The target was an MD-2-related lipid-recognition domain-containing protein from Ixodidae.

Target sequence: MTQRVPSAYRATFLVLLTTSLAGHCWAAWKSCTANNGQVLDLSVDTPCNKDRYVLQKGTNVTLNVQFWSSVDSDQVKVRAHGFVMGMPIPLKMPNEDGCKDSGIECPVKNGERYAYVQKFEVKPSYPKMSANLRWSLGDSNGGTVACVVLPVEIIE

Starting minibinder sequence: DEDFDDDFFDEFYAQDEENFEKNLKKFFKKKFKKEFEKGELTEEELEKLFEEYLKIRKAFLAFSQ

All structures and binding changes described here were predicted by computer, and none was measured in the lab.

The interaction made by the D6E/F32V/F60N candidate was predicted to lose much of its strength against the starting design, which served as the first template. In that template, binder Asp6 formed a salt bridge with target Arg79 and hydrogen bonds to target Ser136 and Thr144, while binder Phe32 only grazed target Met85. Binder Phe60, in helix 3, sat among target Ile89, Leu91, Tyr126, Pro127, Met129 and Ile154. The candidate could not be placed reliably on the target. A small polar amide seemed a poor match for so hydrophobic a patch, but the three mutations could not be separated here.

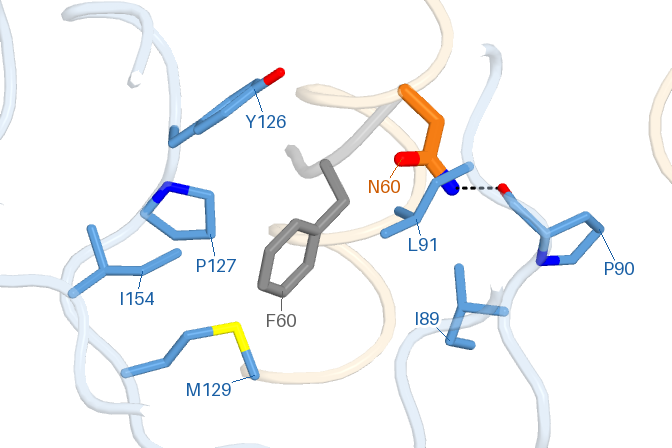
F60N, with the old side chain in gray, the new one in orange and target residues, including Ile89, Tyr126 and Met129, in blue. Only one of the repeated predictions is pictured each time, with dashes for its possible hydrogen bonds; some don't hold up in repeat predictions, and the text doesn't count them.

According to the structural model, E52S/I56M/F63E decreased binding to the target. Binder Ser52 kept little of the glutamate's contact with target Met85. Binder Met56 reached that methionine while retaining target Val84 and Met129, and binder Glu63 stayed against target Lys123 and added target Lys92. New contacts thus gave no guarantee of improvement, and no single mutation could be blamed.

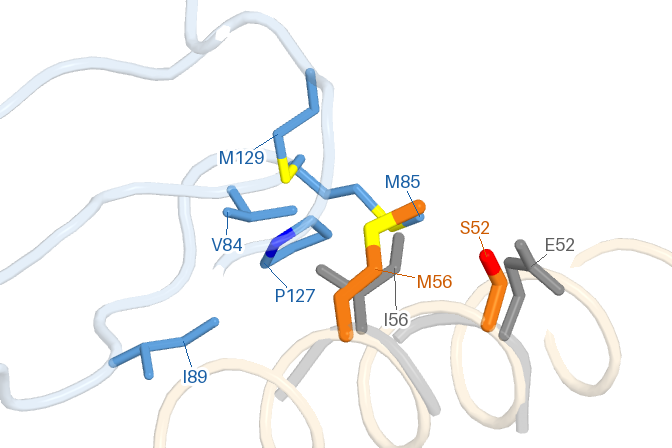
I56M and E52S beside target Val84, Met85 and Met129.

Note that F9L was expected to strengthen the complex with the target, and this candidate became the template. In helix 1, binder Phe9 had rested against target His81 and Pro88, whereas Leu9 lay against target Phe83 and Pro88. Elsewhere, binder Arg57 gained a hydrogen bond to the backbone of target Pro88, and binder Asp3 lost one to target Thr33. Leucine may have preserved the hydrophobic contact while its smaller size let the binder settle differently.

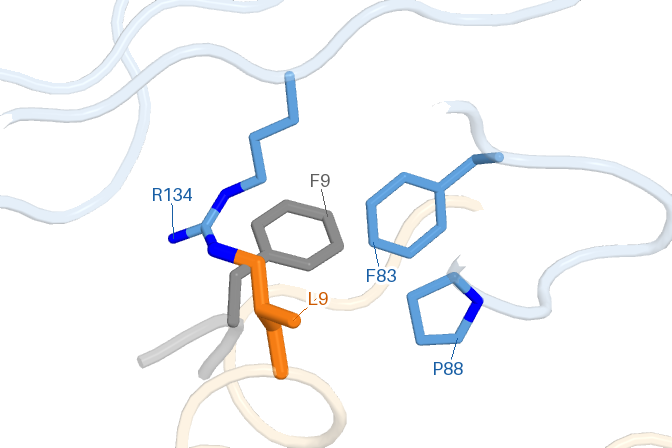
F9L near target Phe83, Pro88 and Arg134, with the old binder laid onto the new pose.

The modelled interaction of the F60N candidate fell far below the template's in strength. Without the binder ring that had joined target Ile89, Leu91, Tyr126 and their neighbors, no dependable binding arrangement emerged. This mutation alone was therefore enough for a large predicted loss, probably because asparagine could neither fill the patch nor satisfy its polar groups there.

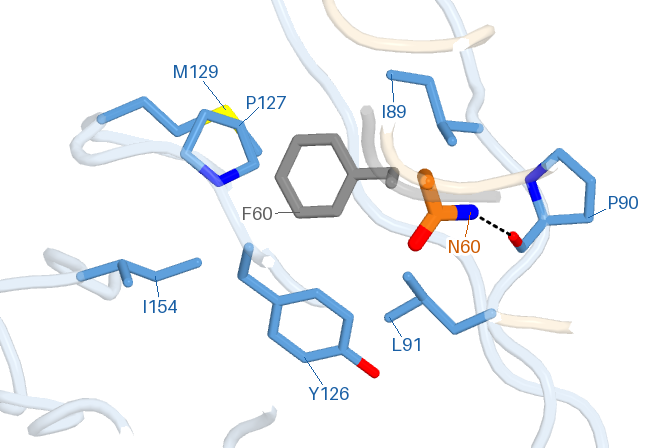
F60N among target Ile89, Leu91, Tyr126, Pro127, Met129 and Ile154.

In the structural model, F28Y/A59I/F60L sharply decreased binding. In the template, binder Phe28 contacted target Met85 and Met87, binder Ala59 met target Pro127, and binder Phe60 occupied its hydrophobic patch. The candidate's placement was too uncertain to reveal new contacts. Leucine might have been too small a substitute for the ring, although the hydroxyl at position 28 or the bulk at position 59 could also have been responsible.

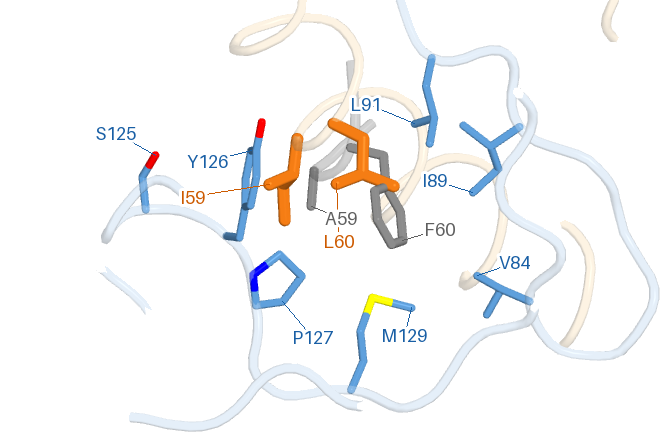
F60L and A59I beside target Ile89, Tyr126, Pro127 and Met129.

L9D/E17Q/L24V was expected to weaken the complex greatly. Binder Leu9 had lain against target Phe83 and Pro88, but Asp9 found no lasting partner. Binder Gln17 lost the glutamate's faint contact with target Pro90, while binder Val24 brushed target Met87 as lightly as the leucine had. Binder Arg57 also lost its backbone bond to target Pro88, and binder Leu61 its contact with target Ile89. A charge facing nonpolar residues made L9D the likeliest cause, though it was not isolated.

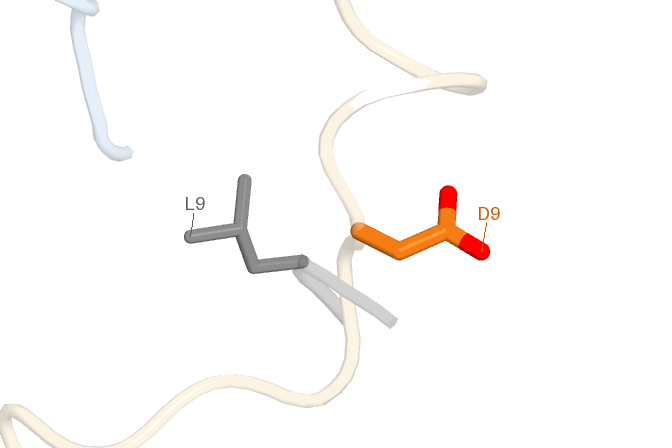
L9D, with the old binder laid onto the new pose and no target residue close enough to be drawn.

The interaction made by the K55E candidate kept roughly the predicted strength of the template, which was retained. Neither lysine nor glutamate at this helix 3 position made sustained contact with the target, which probably explained why reversing the charge mattered so little. A new contact between binder Tyr13 and target Pro90 brought no evident benefit.

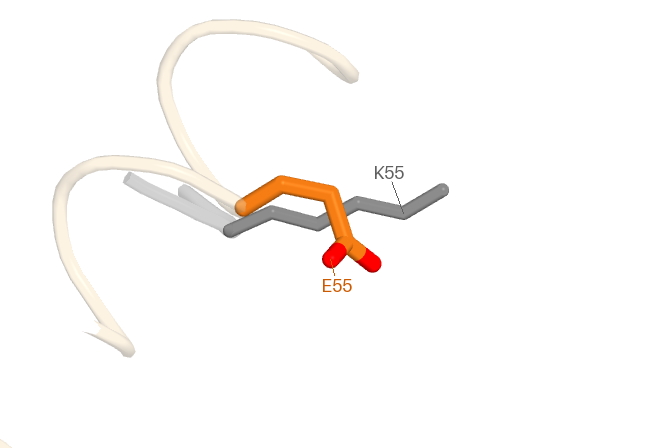
K55E, with no target residue near enough to be shown.

According to the model, F12L/F27A/K55E increased binding, and all three mutations joined F9L in the template. Binder Phe12 had contacted target His81, which Leu12 no longer did, and binder Ala27 kept only a trace of the phenylalanine's contact with target Met87. Position 55 stayed out of the interface. Meanwhile, binder Phe4 gained target Met87 and Pro88, and binder Asp6 settled against target Arg79. Binder Leu9 left target Phe83, binder Leu61 left target Ile89, and binder Arg57 lost its bond to the target backbone. Removing two rings may have made room for the binder's N-terminal loop, but the gain belonged to the set as a whole.

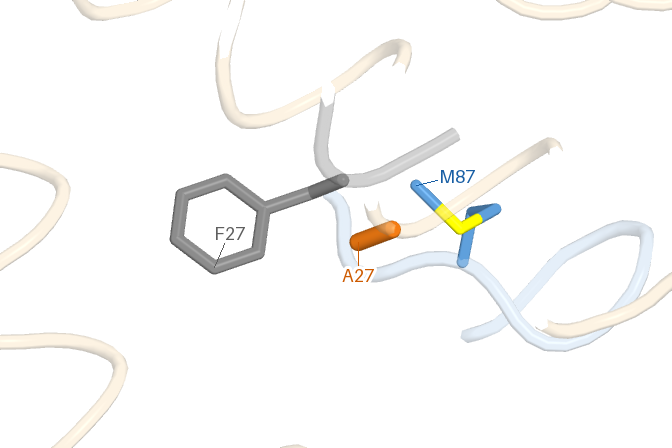
F27A next to target Met87.

Note that R57N was expected to weaken the complex. Binder Arg57 had lain against target Ile89, and Asn57 exchanged that contact for a hydrogen bond to the backbone of target Pro88. Among other shifts, binder Tyr13 lost a hydrogen bond to target His81, and binder Lys31 replaced Leu24 against target Met87. Arginine's long aliphatic stem can serve as a packing surface, and here it may have been worth more than the new bond.

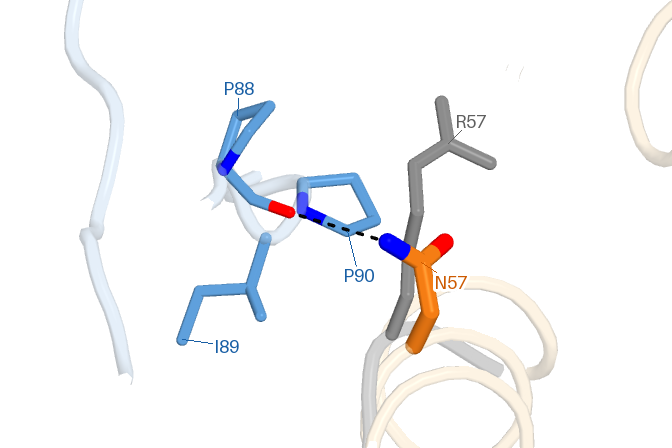
R57N beside target Pro88, Ile89 and Pro90.

The computed interaction of the E52A/Y53F/I56V candidate lost a great deal of strength against the template. Binder position 52 remained at the fringe of target Met85, and binder Val56 kept the isoleucine's partners, target Val84 and Met129. Binder Phe53 retained target Met87 and Ile89 and added Met85, but could not donate the tyrosine's hydrogen bond to the backbone of target Pro88. That bond was the clearest chemical loss, though this candidate alone could not establish its importance.

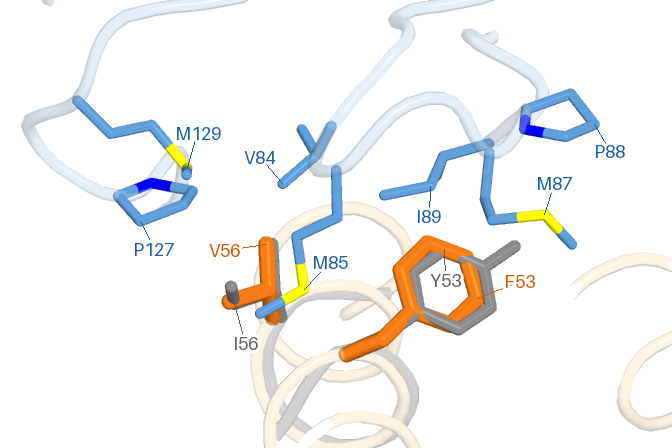
Y53F and I56V with target Val84, Met85, Met87, Pro88, Ile89 and Met129.

The structural model indicated that L9S decreased binding. In this template, binder Leu9 rested on target His81 and Pro88, whereas Ser9 held no stable contact. Binder Asp6 also lost its salt bridge to target Arg79, and binder Phe4 left target Met87. Serine was probably too short and polar to steady helix 1 against the target.

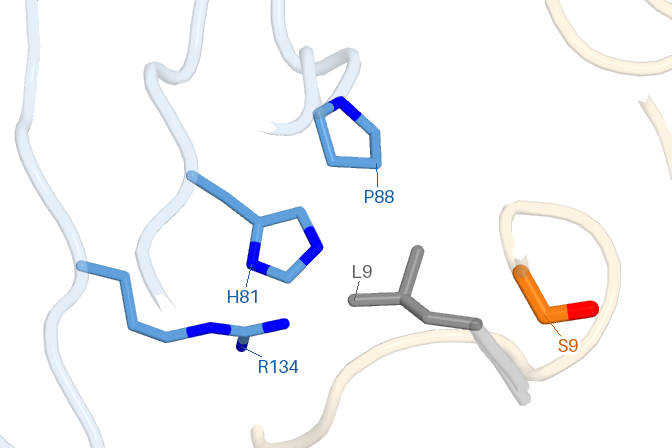
L9S near target His81, Pro88 and Arg134.

F60Q was expected to weaken the complex severely. The extensive contacts of binder Phe60 with the target's hydrophobic patch gave way to a complex that could not be modelled with confidence. Glutamine's extra methylene group did not rescue what asparagine had lost, suggesting that the site needed a broad nonpolar surface as well as reach.

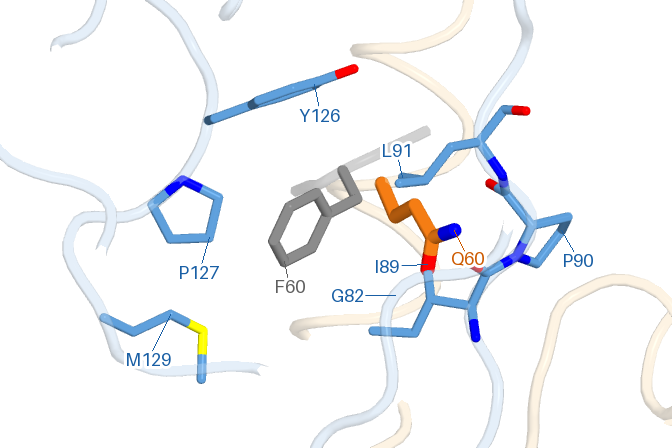
F60Q among target Ile89, Leu91, Tyr126, Pro127 and Met129, with the candidate laid onto the template's pose.

The interaction made by the K31D candidate was predicted to be far weaker than the template's. Binder Lys31, in helix 2, had leaned on target Gly86, while Asp31 only skimmed target Gly86 and Met87. Binder Tyr13 also switched its hydrogen bond from target His81 to the backbone of target Pro88. A short carboxylate may have covered this target loop poorly or been repelled by its carbonyl oxygens, although the contacts did not fully explain so large a loss.

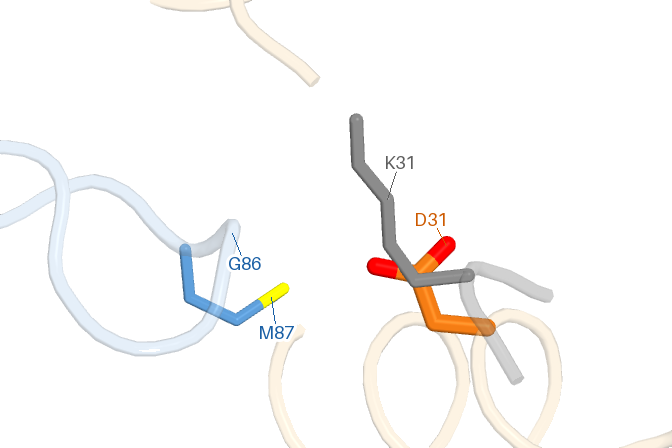
K31D beside target Gly86 and Met87.

According to the model, E52W decreased binding. Binder Glu52 had scarcely reached target Met85, whereas both Trp52 and its neighbor Tyr53 now pressed against it. These added contacts did not account for the result. Possibly a position at the rim of the interface suited a hydrated, charged side chain better than a bulky ring.

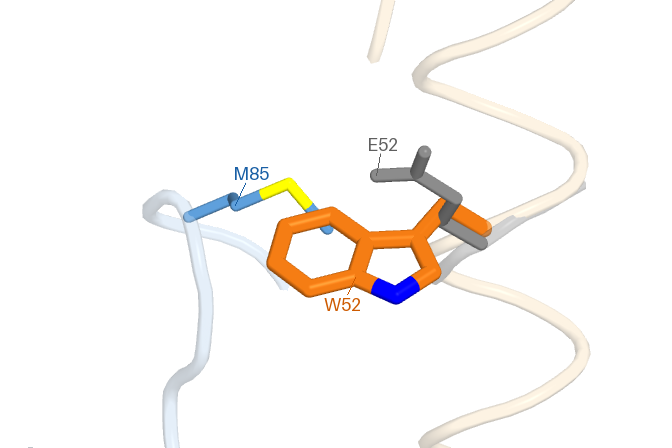
E52W next to target Met85.

Note that L61M was expected to leave the complex essentially unchanged, and it was not carried forward. Binder Leu61 had made only glancing contact with target Pro90, and Met61 engaged it more fully. The position seemed to accept either hydrophobic side chain.

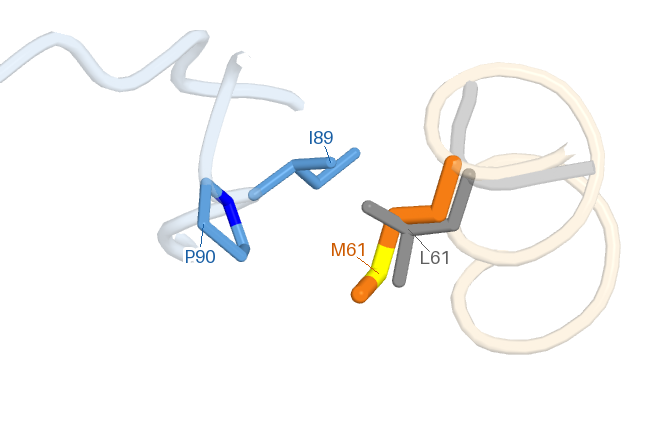
L61M beside target Ile89 and Pro90.

The modelled interaction of the D6K/A59S/F63S candidate lost strength against the template. Binder Asp6 had formed salt bridges with target Arg79 and Arg134 and hydrogen bonds to target Ser136 and Thr144. Lys6 kept none of these, and binder Asp10 lost its own bridge to target Arg79. Binder Ser59 still met target Pro127, while binder Ser63 gave up most of the ring's contact with target Lys123 and Tyr126. Repulsion between the new lysine and the target's arginines was a plausible cause, but the serines could have contributed.

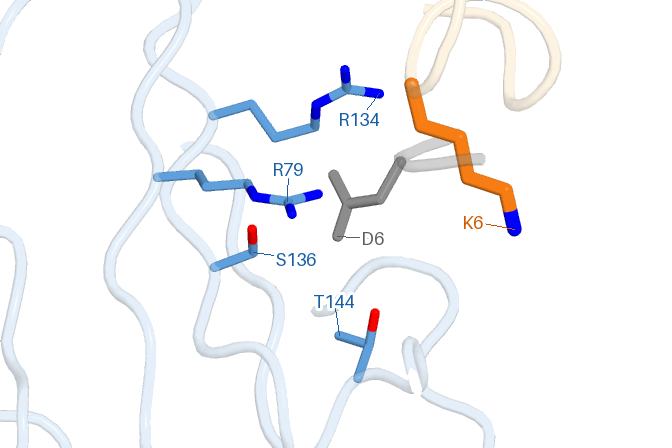
D6K with target Arg79, Arg134, Ser136 and Thr144.

In the structural model, Y53F greatly decreased binding. Binder Phe53 again kept target Met87 and Ile89 and gained Met85, while the hydrogen bond to the backbone of target Pro88 disappeared. Binder Phe63 also left target Lys123. Removing one hydroxyl thus sufficed for a large predicted loss like that of E52A/Y53F/I56V. The bond probably fixed the alignment of helix 3 and satisfied a target carbonyl surrounded by nonpolar groups.

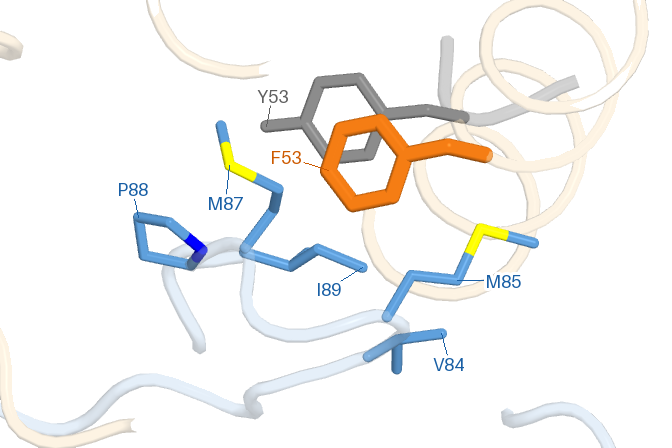
Y53F beside target Met85, Met87, Pro88 and Ile89.

F20Q was expected to strengthen the complex, and it was adopted into the template. Neither Phe20 nor Gln20, in binder helix 2, made persistent contact with the target, although binder Leu24 gained a contact with target Pro88. The effect was presumably indirect, perhaps arising from a change in how the binder's helices sat together.

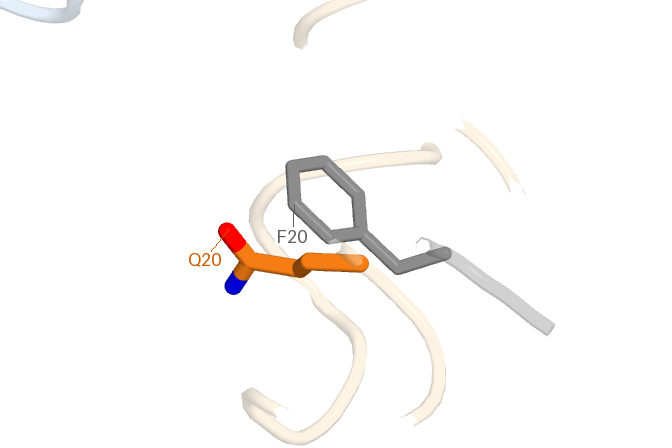
F20Q, with no target residue close enough to appear.

The best design overall carried F9L/F12L/F20Q/F27A/K55E. Its interface was modelled with confidence, and it was predicted to bind far better than the starting design.

Final sequence: DEDFDDDFLDELYAQDEENQEKNLKKAFKKKFKKEFEKGELTEEELEKLFEEYLEIRKAFLAFSQ

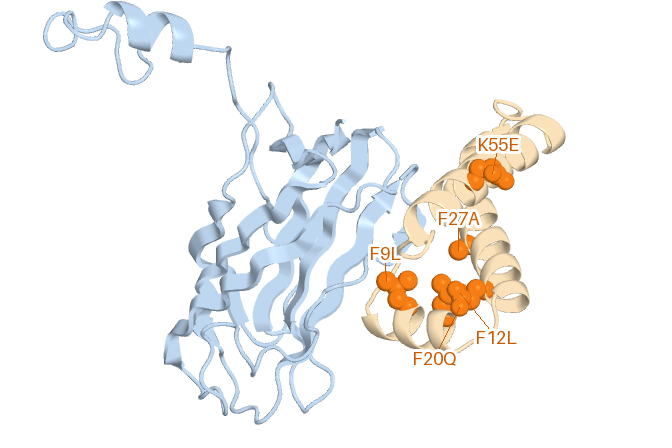
The whole final complex, with the target in pale blue, the binder in pale orange and the side chains that differ from the start as orange spheres.

The predictions favored a binder with two aromatic anchors in helix 3: Phe60 in the hydrophobic patch around target Ile89, Leu91, Tyr126 and Met129, and Tyr53 with its hydroxyl bonded to the backbone of target Pro88. They also preferred the long side chains of binder Lys31 and Arg57 against target Gly86 and Ile89. At the other end of the interface, they favored leucine at binder position 9 and were consistent with a need for acidic residues at positions 6 and 10, facing the target's arginines. Binder Phe4, Leu24, Phe28 and Ile56 supplied further nonpolar cover along the target stretch from Phe83 to Pro88, while binder positions 12, 20 and 27 did not need their rings and positions 55 and 61 tolerated the changes tried. The predictions argued against polar side chains at binder positions 9 and 60, loss of the hydroxyl at 53, short polar replacements at 31 and 57, tryptophan at 52 and, less certainly, a positive charge at 6.